The target is a ribosome hibernation promoting factor from the Bacteroidota/Chlorobiota group: MNVQVTARRFKAHDSLREYAQNEVSKLERYFDNIIGADVILSFEKPRDSVKTAEISLSVYSKKIIAKESSDDFIKSIDLAVAKLERQLNRYKSKKRDKKRSSSKVLV

The starting binder is a nanobody: ELQLVESGGGLVQAGGSLTVSCAASGFYFPVRVMGWSRQAPGKERELVAYIDTDGDMNYEDTVKGRFTISRDNAKNTLYLQMNSLKPEDTAMYYCARLGQIPLFVLYWGQGTQVTVSG

In silico complex, binder last:
Amino acid sequence: MNVQVTARRFKAHDSLREYAQNEVSKLERYFDNIIGADVILSFEKPRDSVKTAEISLSVYSKKIIAKESSDDFIKSIDLAVAKLERQLNRYKSKKRDKKRSSSKVLV
Amino acid sequence: ELQLVESGGGLVQAGGSLTVSCAASGFYFPVRVMGWSRQAPGKERELVAYIDTDGDMNYEDTVKGRFTISRDNAKNTLYLQMNSLKPEDTAMYYCARLGQIPLFVLYWGQGTQVTVSG
Repeated sequence: MNVQVTARRFKAHDSLREYAQNEVSKLERYFDNIIGADVILSFEKPRDSVKTAEISLSVYSKKIIAKESSDDFIKSIDLAVAKLERQLNRYKSKKRDKKRSSSKVLV
Repeated sequence: ELQLVESGGGLVQAGGSLTVSCAASGFYFPVRVMGWSRQAPGKERELVAYIDTDGDMNYEDTVKGRFTISRDNAKNTLYLQMNSLKPEDTAMYYCARLGQIPLFVLYWGQGTQVTVSG
């Protein structure tokens, strides 16, 4: 899967870019039809207090997007990835809905 | 740098108790499913317990009622309290970061040895 990382109006350290690439690439374990991903890292406030990660996955003819903000890029990336994991599982379940089956949710 | 560092293993008598710990760093711990796997000599690695992001705990049948998994999100630390230990519990115990659904182990620590004598 091709992952493109863009830092808007700042230079991201190699370690931050590598973290984003590695974590987003792992999403292929949930769904093998991800064509590509775009990661946008940005600041929303002047003092770097709000660090935003927006991750867009190209899945066939659709895009699945998660955007998260926090005081730390690693945290924002992880929050966005967790949100995408849930969306991919929901999408995968829809593809399987044609098969009649009962499922029990155990808590 | 992502790290999972296990500690607290050792030698314990059958029927005894031991707590192993895992210090996590390099990722946002509270949103990750965490667990413990073990590998006994000559056996395949098995997931023995995991705790999800909602705090729900799940256990392999042979450890239910004896083992308790817990997490401290403020300290980025995962725990496994092991009671009523049996020689069959002798294994290398690995801290694991899992995928949410399905449960895959995405990262392993280096492990901590637990040896139960008797």

The site lies mostly on the target's helices. It offers acidic E23, D78 and E85, basic K26, R29 and K75, aromatic Y19 and Y30, aliphatic I74, L79 and A82, and polar N89, along with V105 and L106 in a loop. The nanobody meets it with its CDR1 and CDR3 loops. Numbering runs sequentially along each chain, without an antibody scheme.

Each round mutates the reference, meaning the best design so far, and is judged against it. Every structure and outcome here reflects how a prediction model sees the interface, and none was measured in a lab.

What happens when F27→R puts a positive charge in the binder's CDR1? Binding is predicted to diminish sharply. The phenylalanine sits lightly against target Y19, I74 and D78, whereas the arginine variant cannot be placed reliably. A charged group probably suits this largely hydrophobic corner poorly.

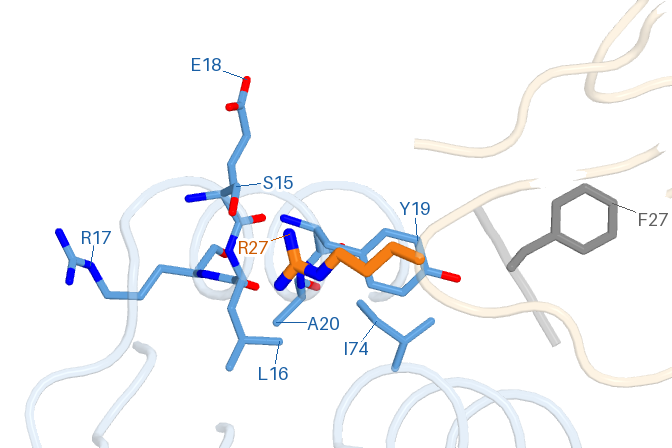
F27→R is laid onto the earlier pose near target Y19 and I74, with the old side chain gray, the new one orange and target residues blue. In every panel, a dashed line is a polar contact in that particular model; the discussion ignores those that don't recur across predictions.

How does G26→P, one position earlier, fare? It too is predicted to diminish binding greatly. The glycine only grazes target Y19 and I74, yet with proline no dependable complex emerges. Proline restricts the backbone and may deny CDR1 the shape it needs.

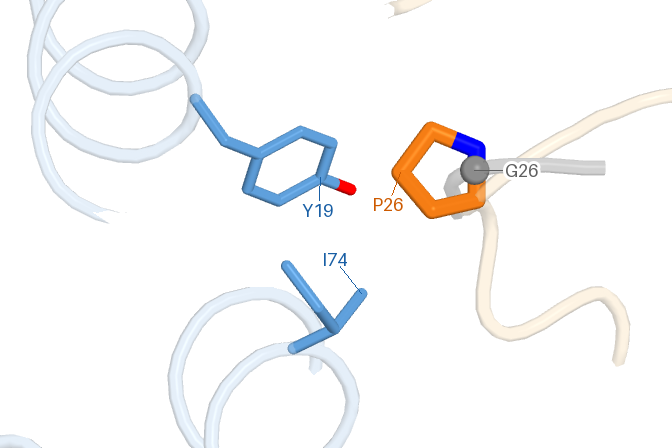
G26→P is shown beside target Y19 and I74.

What comes of pairing P30→A in CDR1 with G99→N in CDR3? Predicted binding diminishes steeply. Binder P30 has no lasting target contact and G99 just brushes target Y30, so lost contacts hardly explain why the variant's placement becomes uncertain. Loop shape may suffer, but neither mutation can be blamed alone.

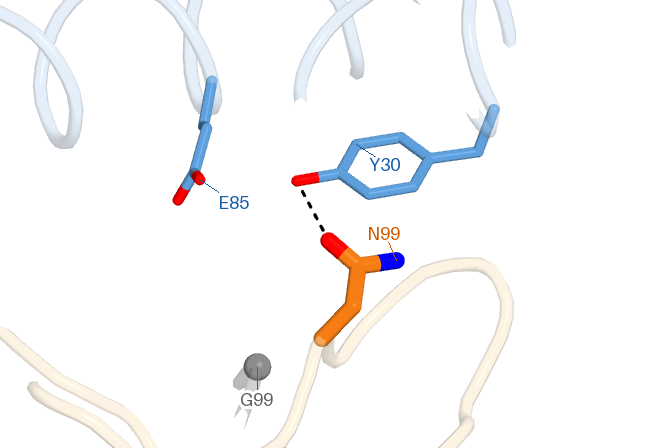
G99→N is shown with target Y30 and E85.

Suppose CDR3 takes F104→T and L106→D together: what follows? The pair is predicted to boost binding, and both are carried forward in a new reference. Binder position 104 stays in faint contact with target R29. At binder position 106, leucine rested against R29, while aspartate rests against target K26. Elsewhere, binder R32 loses its salt bridge to target E85. An acid plausibly suits the basic patch, though this round cannot divide the credit.

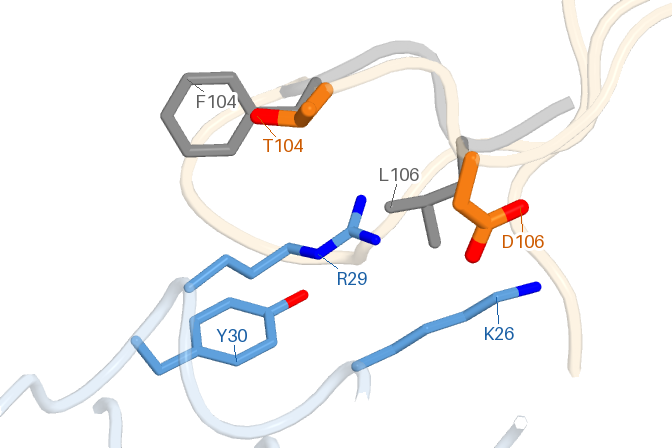
F104→T and L106→D appear with target K26, R29 and Y30.

What does I101→Q, also in CDR3, do? It brings a predicted boost in binding and joins the reference. The isoleucine lay against target N89 and made a backbone hydrogen bond to target Y30; glutamine instead lies against Y30. A flexible polar side chain may be more comfortable here, although the contacts alone do not explain the gain.

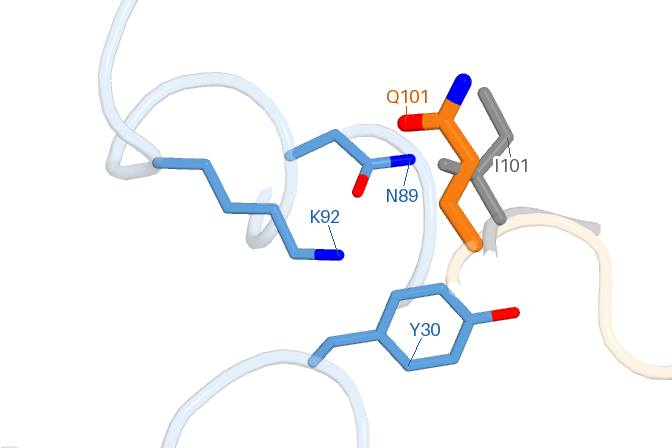
I101→Q is shown among target Y30, N89 and K92.

Back in CDR1, what is the effect of Y28→V? Binding is expected to diminish severely. The tyrosine spreads across target K75, D78 and L79, with a backbone hydrogen bond to D78, while the valine variant finds no convincing placement. A short, branched side chain probably cannot cover the same stretch of helix.

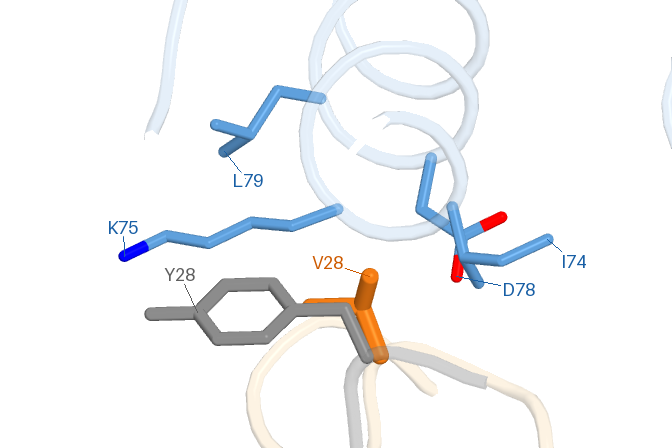
Y28→V is laid onto the earlier pose beside target I74, K75, D78 and L79.

And if G26→A adds a methyl group to CDR1? Predicted binding is essentially unchanged, so the reference keeps glycine. Alanine skims target Y19 and I74 just as glycine does. This suggests that proline's trouble came from its ring or backbone constraints, with no strict need for glycine.

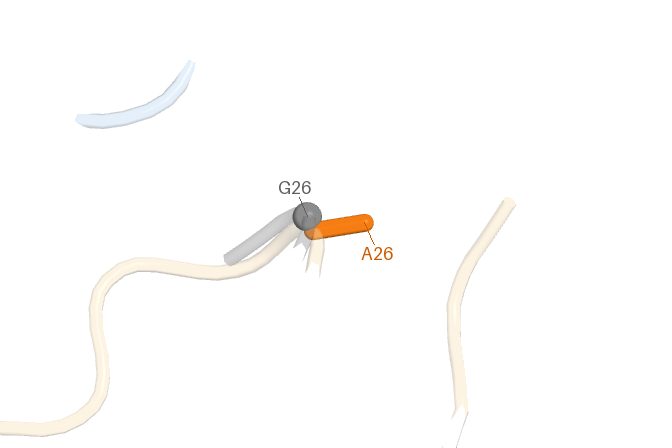
G26→A is shown with no target residue near enough to draw.

How does CDR3 respond to G99→E? The mutation is predicted to diminish binding heavily. Where glycine merely brushed target Y30, glutamate forms a salt bridge with target K26 but also approaches the target's acidic E23 and E85. The nanobody shifts, and its F27 comes off target Y19. Binder D106 gains a salt bridge to K26 but loses its packing there and the bridge it now makes to target R29 in the reference. Repulsion probably outweighs the new pairings, and this position may also have little room for a side chain.

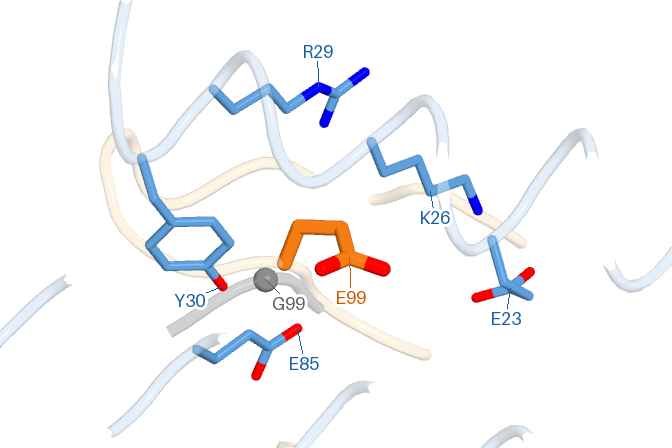
G99→E appears with target E23, K26, R29, Y30 and E85.

What if R32→E reverses a charge in CDR1? Modelled binding diminishes drastically. The arginine forms salt bridges with target E23 and D78, and the glutamate variant has no trustworthy pose. Placing an acid between two acids likely turns attraction into repulsion.

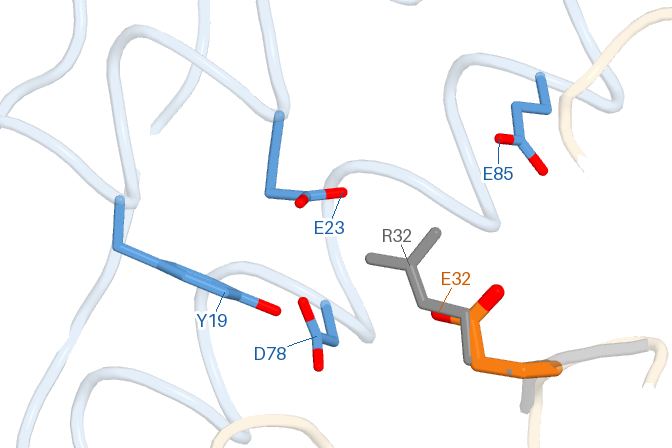
R32→E is laid onto the earlier pose near target Y19, E23, D78 and E85.

Where does F27→P in CDR1 lead? It leads to greatly diminished predicted binding. In the current reference the phenylalanine presses against target Y19, but with proline the complex is unresolved. Losing the aromatic contact and constraining the backbone could both contribute.

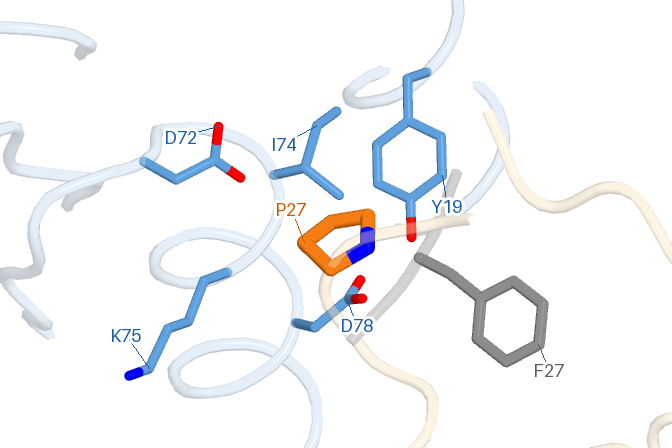
F27→P is overlaid on the earlier pose with target Y19, I74, K75 and D78.

What about F27→Y in CDR1 combined with D106→A in CDR3? Together they are predicted to diminish binding sharply. Tyrosine adds a hydroxyl to the ring that meets target Y19, and alanine removes the acid that leans on target K26 and pairs with target R29. The variant cannot be positioned with confidence, and either mutation, or both, could be responsible.

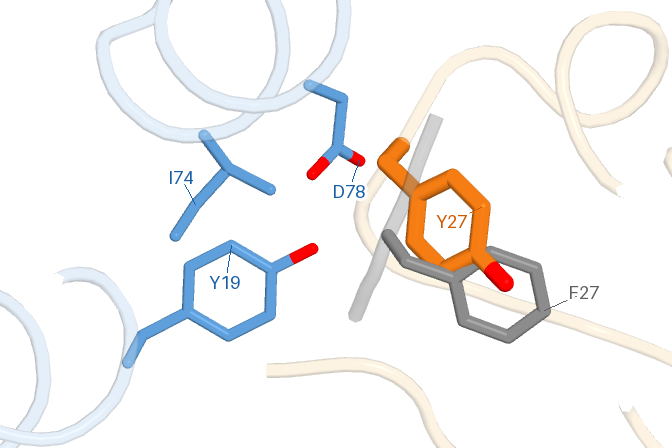
F27→Y is overlaid on the earlier pose beside target Y19, I74 and D78.

How much difference does D106→N make in CDR3? Binding is predicted to diminish by a wide margin. Asparagine still rests against target K26, but the salt bridge to target R29 becomes a hydrogen bond. Since the two side chains are nearly the same shape, the negative charge appears to be what matters beside these basic residues.

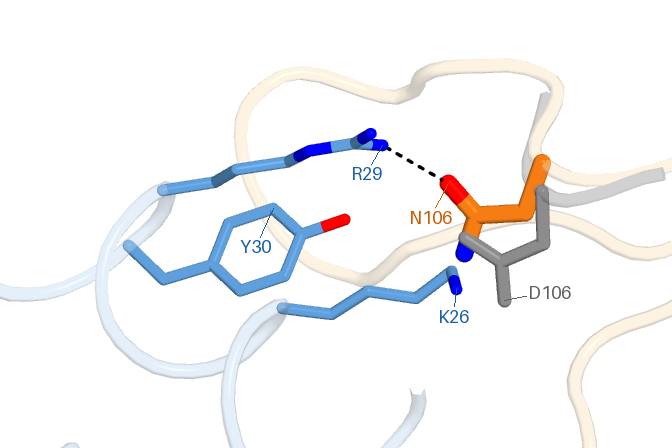
D106→N is shown with target K26, R29 and Y30.

What happens when T104→N exchanges one polar CDR3 residue for another? The exchange is predicted to diminish binding. Both side chains only graze target R29, and binder P102 even gains packing against target Y30. The contacts leave this loss unexplained.

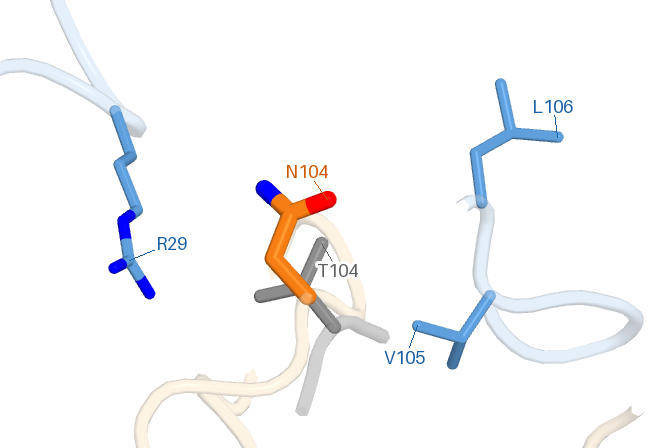
T104→N appears near the target's R29, V105 and L106.

What results from Y107→F, at the end of CDR3? Computed binding diminishes. The tyrosine hydrogen-bonds to target E23 and lies along target K26, whereas phenylalanine keeps no consistent target contact, although binder L2 now reaches target Y19. The hydroxyl seems both to supply a bond and to hold the ring in place.

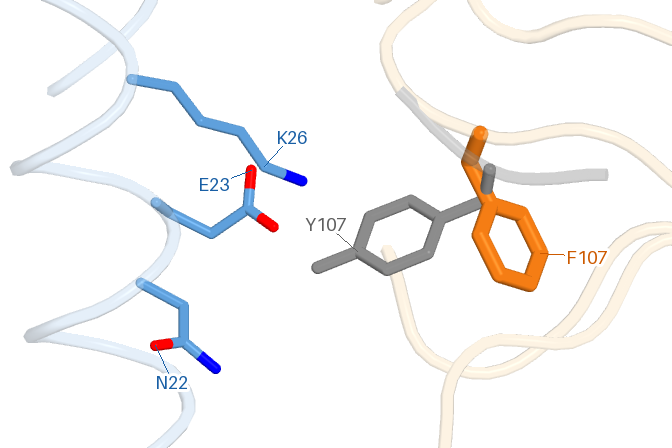
Y107→F is shown with target N22, E23 and K26.

How does the design fare with P102→E in CDR3? Its binding is predicted to diminish greatly. Proline sat against target R29, while glutamate forms a salt bridge with target K92 and the nanobody moves. Binder Q101 gains contact with target N89, but binder D106 loses its bridge to R29 and binder Y107 no longer packs against target K26. The new salt bridge apparently comes at the cost of a better overall arrangement.

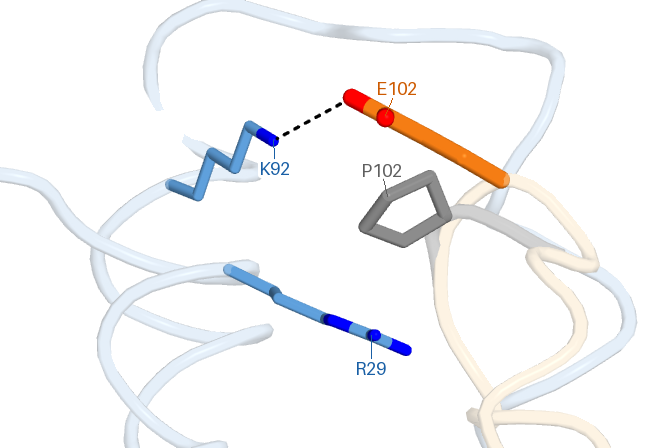
P102→E is shown with target R29 and K92.

Does R32→K, one basic residue for another in CDR1, change anything? It is predicted to boost binding, and the variant becomes the reference. Lysine keeps the salt bridges to target E23 and D78 and adds packing against D78. Its more compact charged tip may fit better between the two acids.

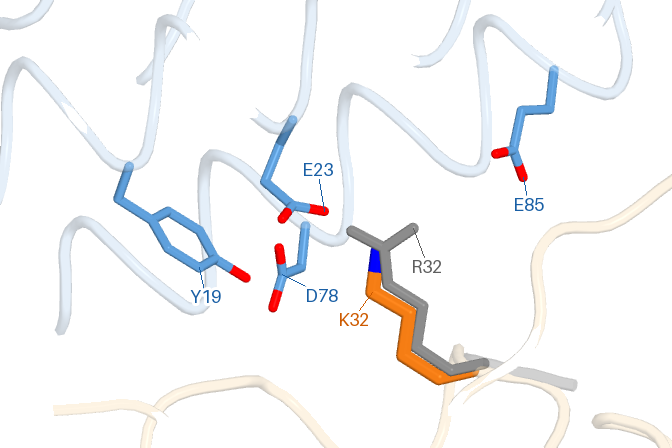
R32→K appears among target Y19, E23, D78 and E85.

What does T104→I bring to CDR3? Binding is expected to diminish, so threonine stays. Threonine makes only glancing contact with the target's R29, V105 and L106, whereas isoleucine settles against target R29 and Y30 as the pose shifts. Binder K32 loses its packing and salt bridge with target D78, binder Y107 loses its hydrogen bond to target E23, and binder R97 nears the like charge of target K26. The extra local packing seems to pull other contacts out of register.

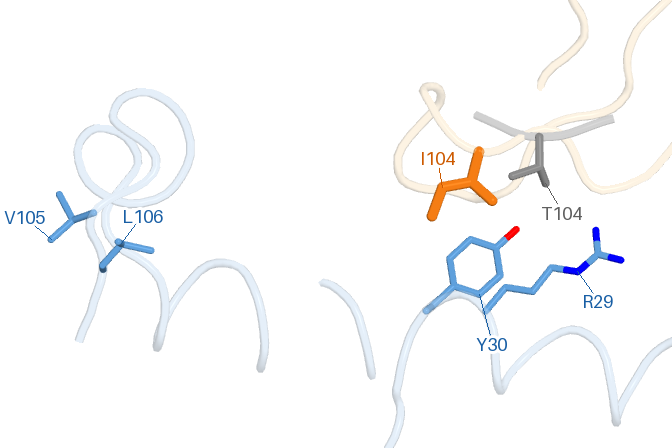
T104→I is shown with the target's R29, Y30, V105 and L106.

What if Y28→R in CDR1 and Y107→R in CDR3 arrive together? The combination is predicted to diminish binding severely. It replaces the ring covering target K75, D78 and L79 and the ring whose residue hydrogen-bonds to target E23 and K26, leaving no reliable pose. Each arginine might be repelled by a nearby target lysine, but their effects cannot be separated.

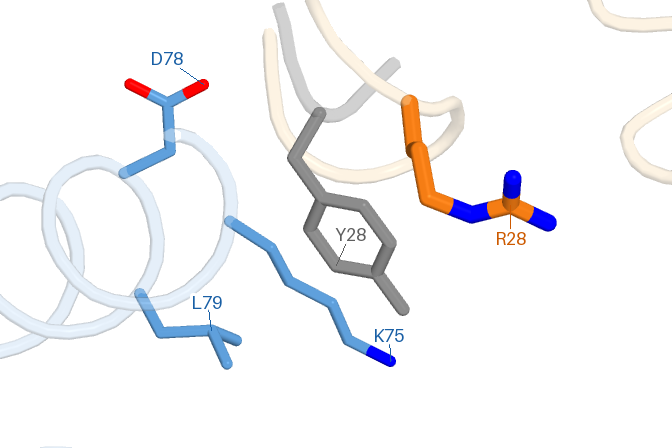
Y28→R is laid onto the earlier pose beside target K75, D78 and L79.

The best design of the series carries R32→K, I101→Q, F104→T and L106→D: ELQLVESGGGLVQAGGSLTVSCAASGFYFPVKVMGWSRQAPGKERELVAYIDTDGDMNYEDTVKGRFTISRDNAKNTLYLQMNSLKPEDTAMYYCARLGQQPLTVDYWGQGTQVTVSG

Its predicted binding is far better than that of the start, and its interface is modelled with confidence.

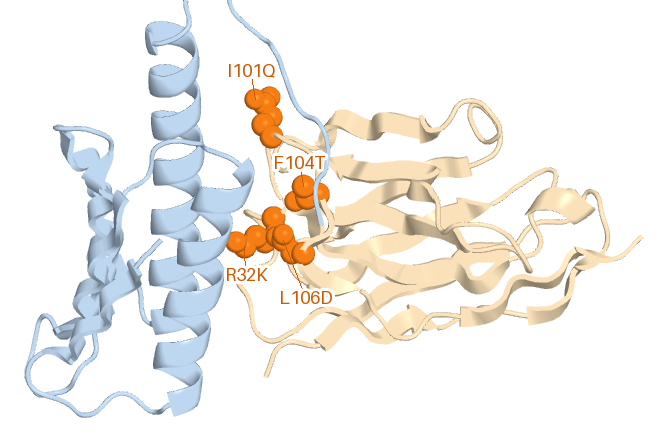
The whole final complex has the target in pale blue and the binder in pale orange, with side chains that differ from the start as orange spheres.

What, then, does this target want from a binder? In CDR1, the predictions favor phenylalanine at 27 against target Y19 and tyrosine at 28 across target K75, D78 and L79. They also favor a positive charge at 32 between target E23 and D78, with lysine ahead of arginine. Binder V31 packs against target D78 and A82, and in CDR3 binder R97 pairs with target E23, though neither is varied here.

Further along CDR3, the predictions favor aspartate at 106 beside target K26 and R29, and tyrosine at 107 hydrogen-bonding to target E23 and K26. They prefer glutamine to isoleucine at 101, proline to glutamate at 102, where it ends up against target Y30, and threonine to asparagine or isoleucine at 104.

They argue against proline at binder positions 26 or 27, arginine at 27, losing the ring at 28, and acids at 32, 99 or 102. Small residues look safest at 26 and 99. Above all, a new contact should be judged by what happens to the whole interface, because here the mutations that gain one while shifting the pose are all predicted to diminish binding.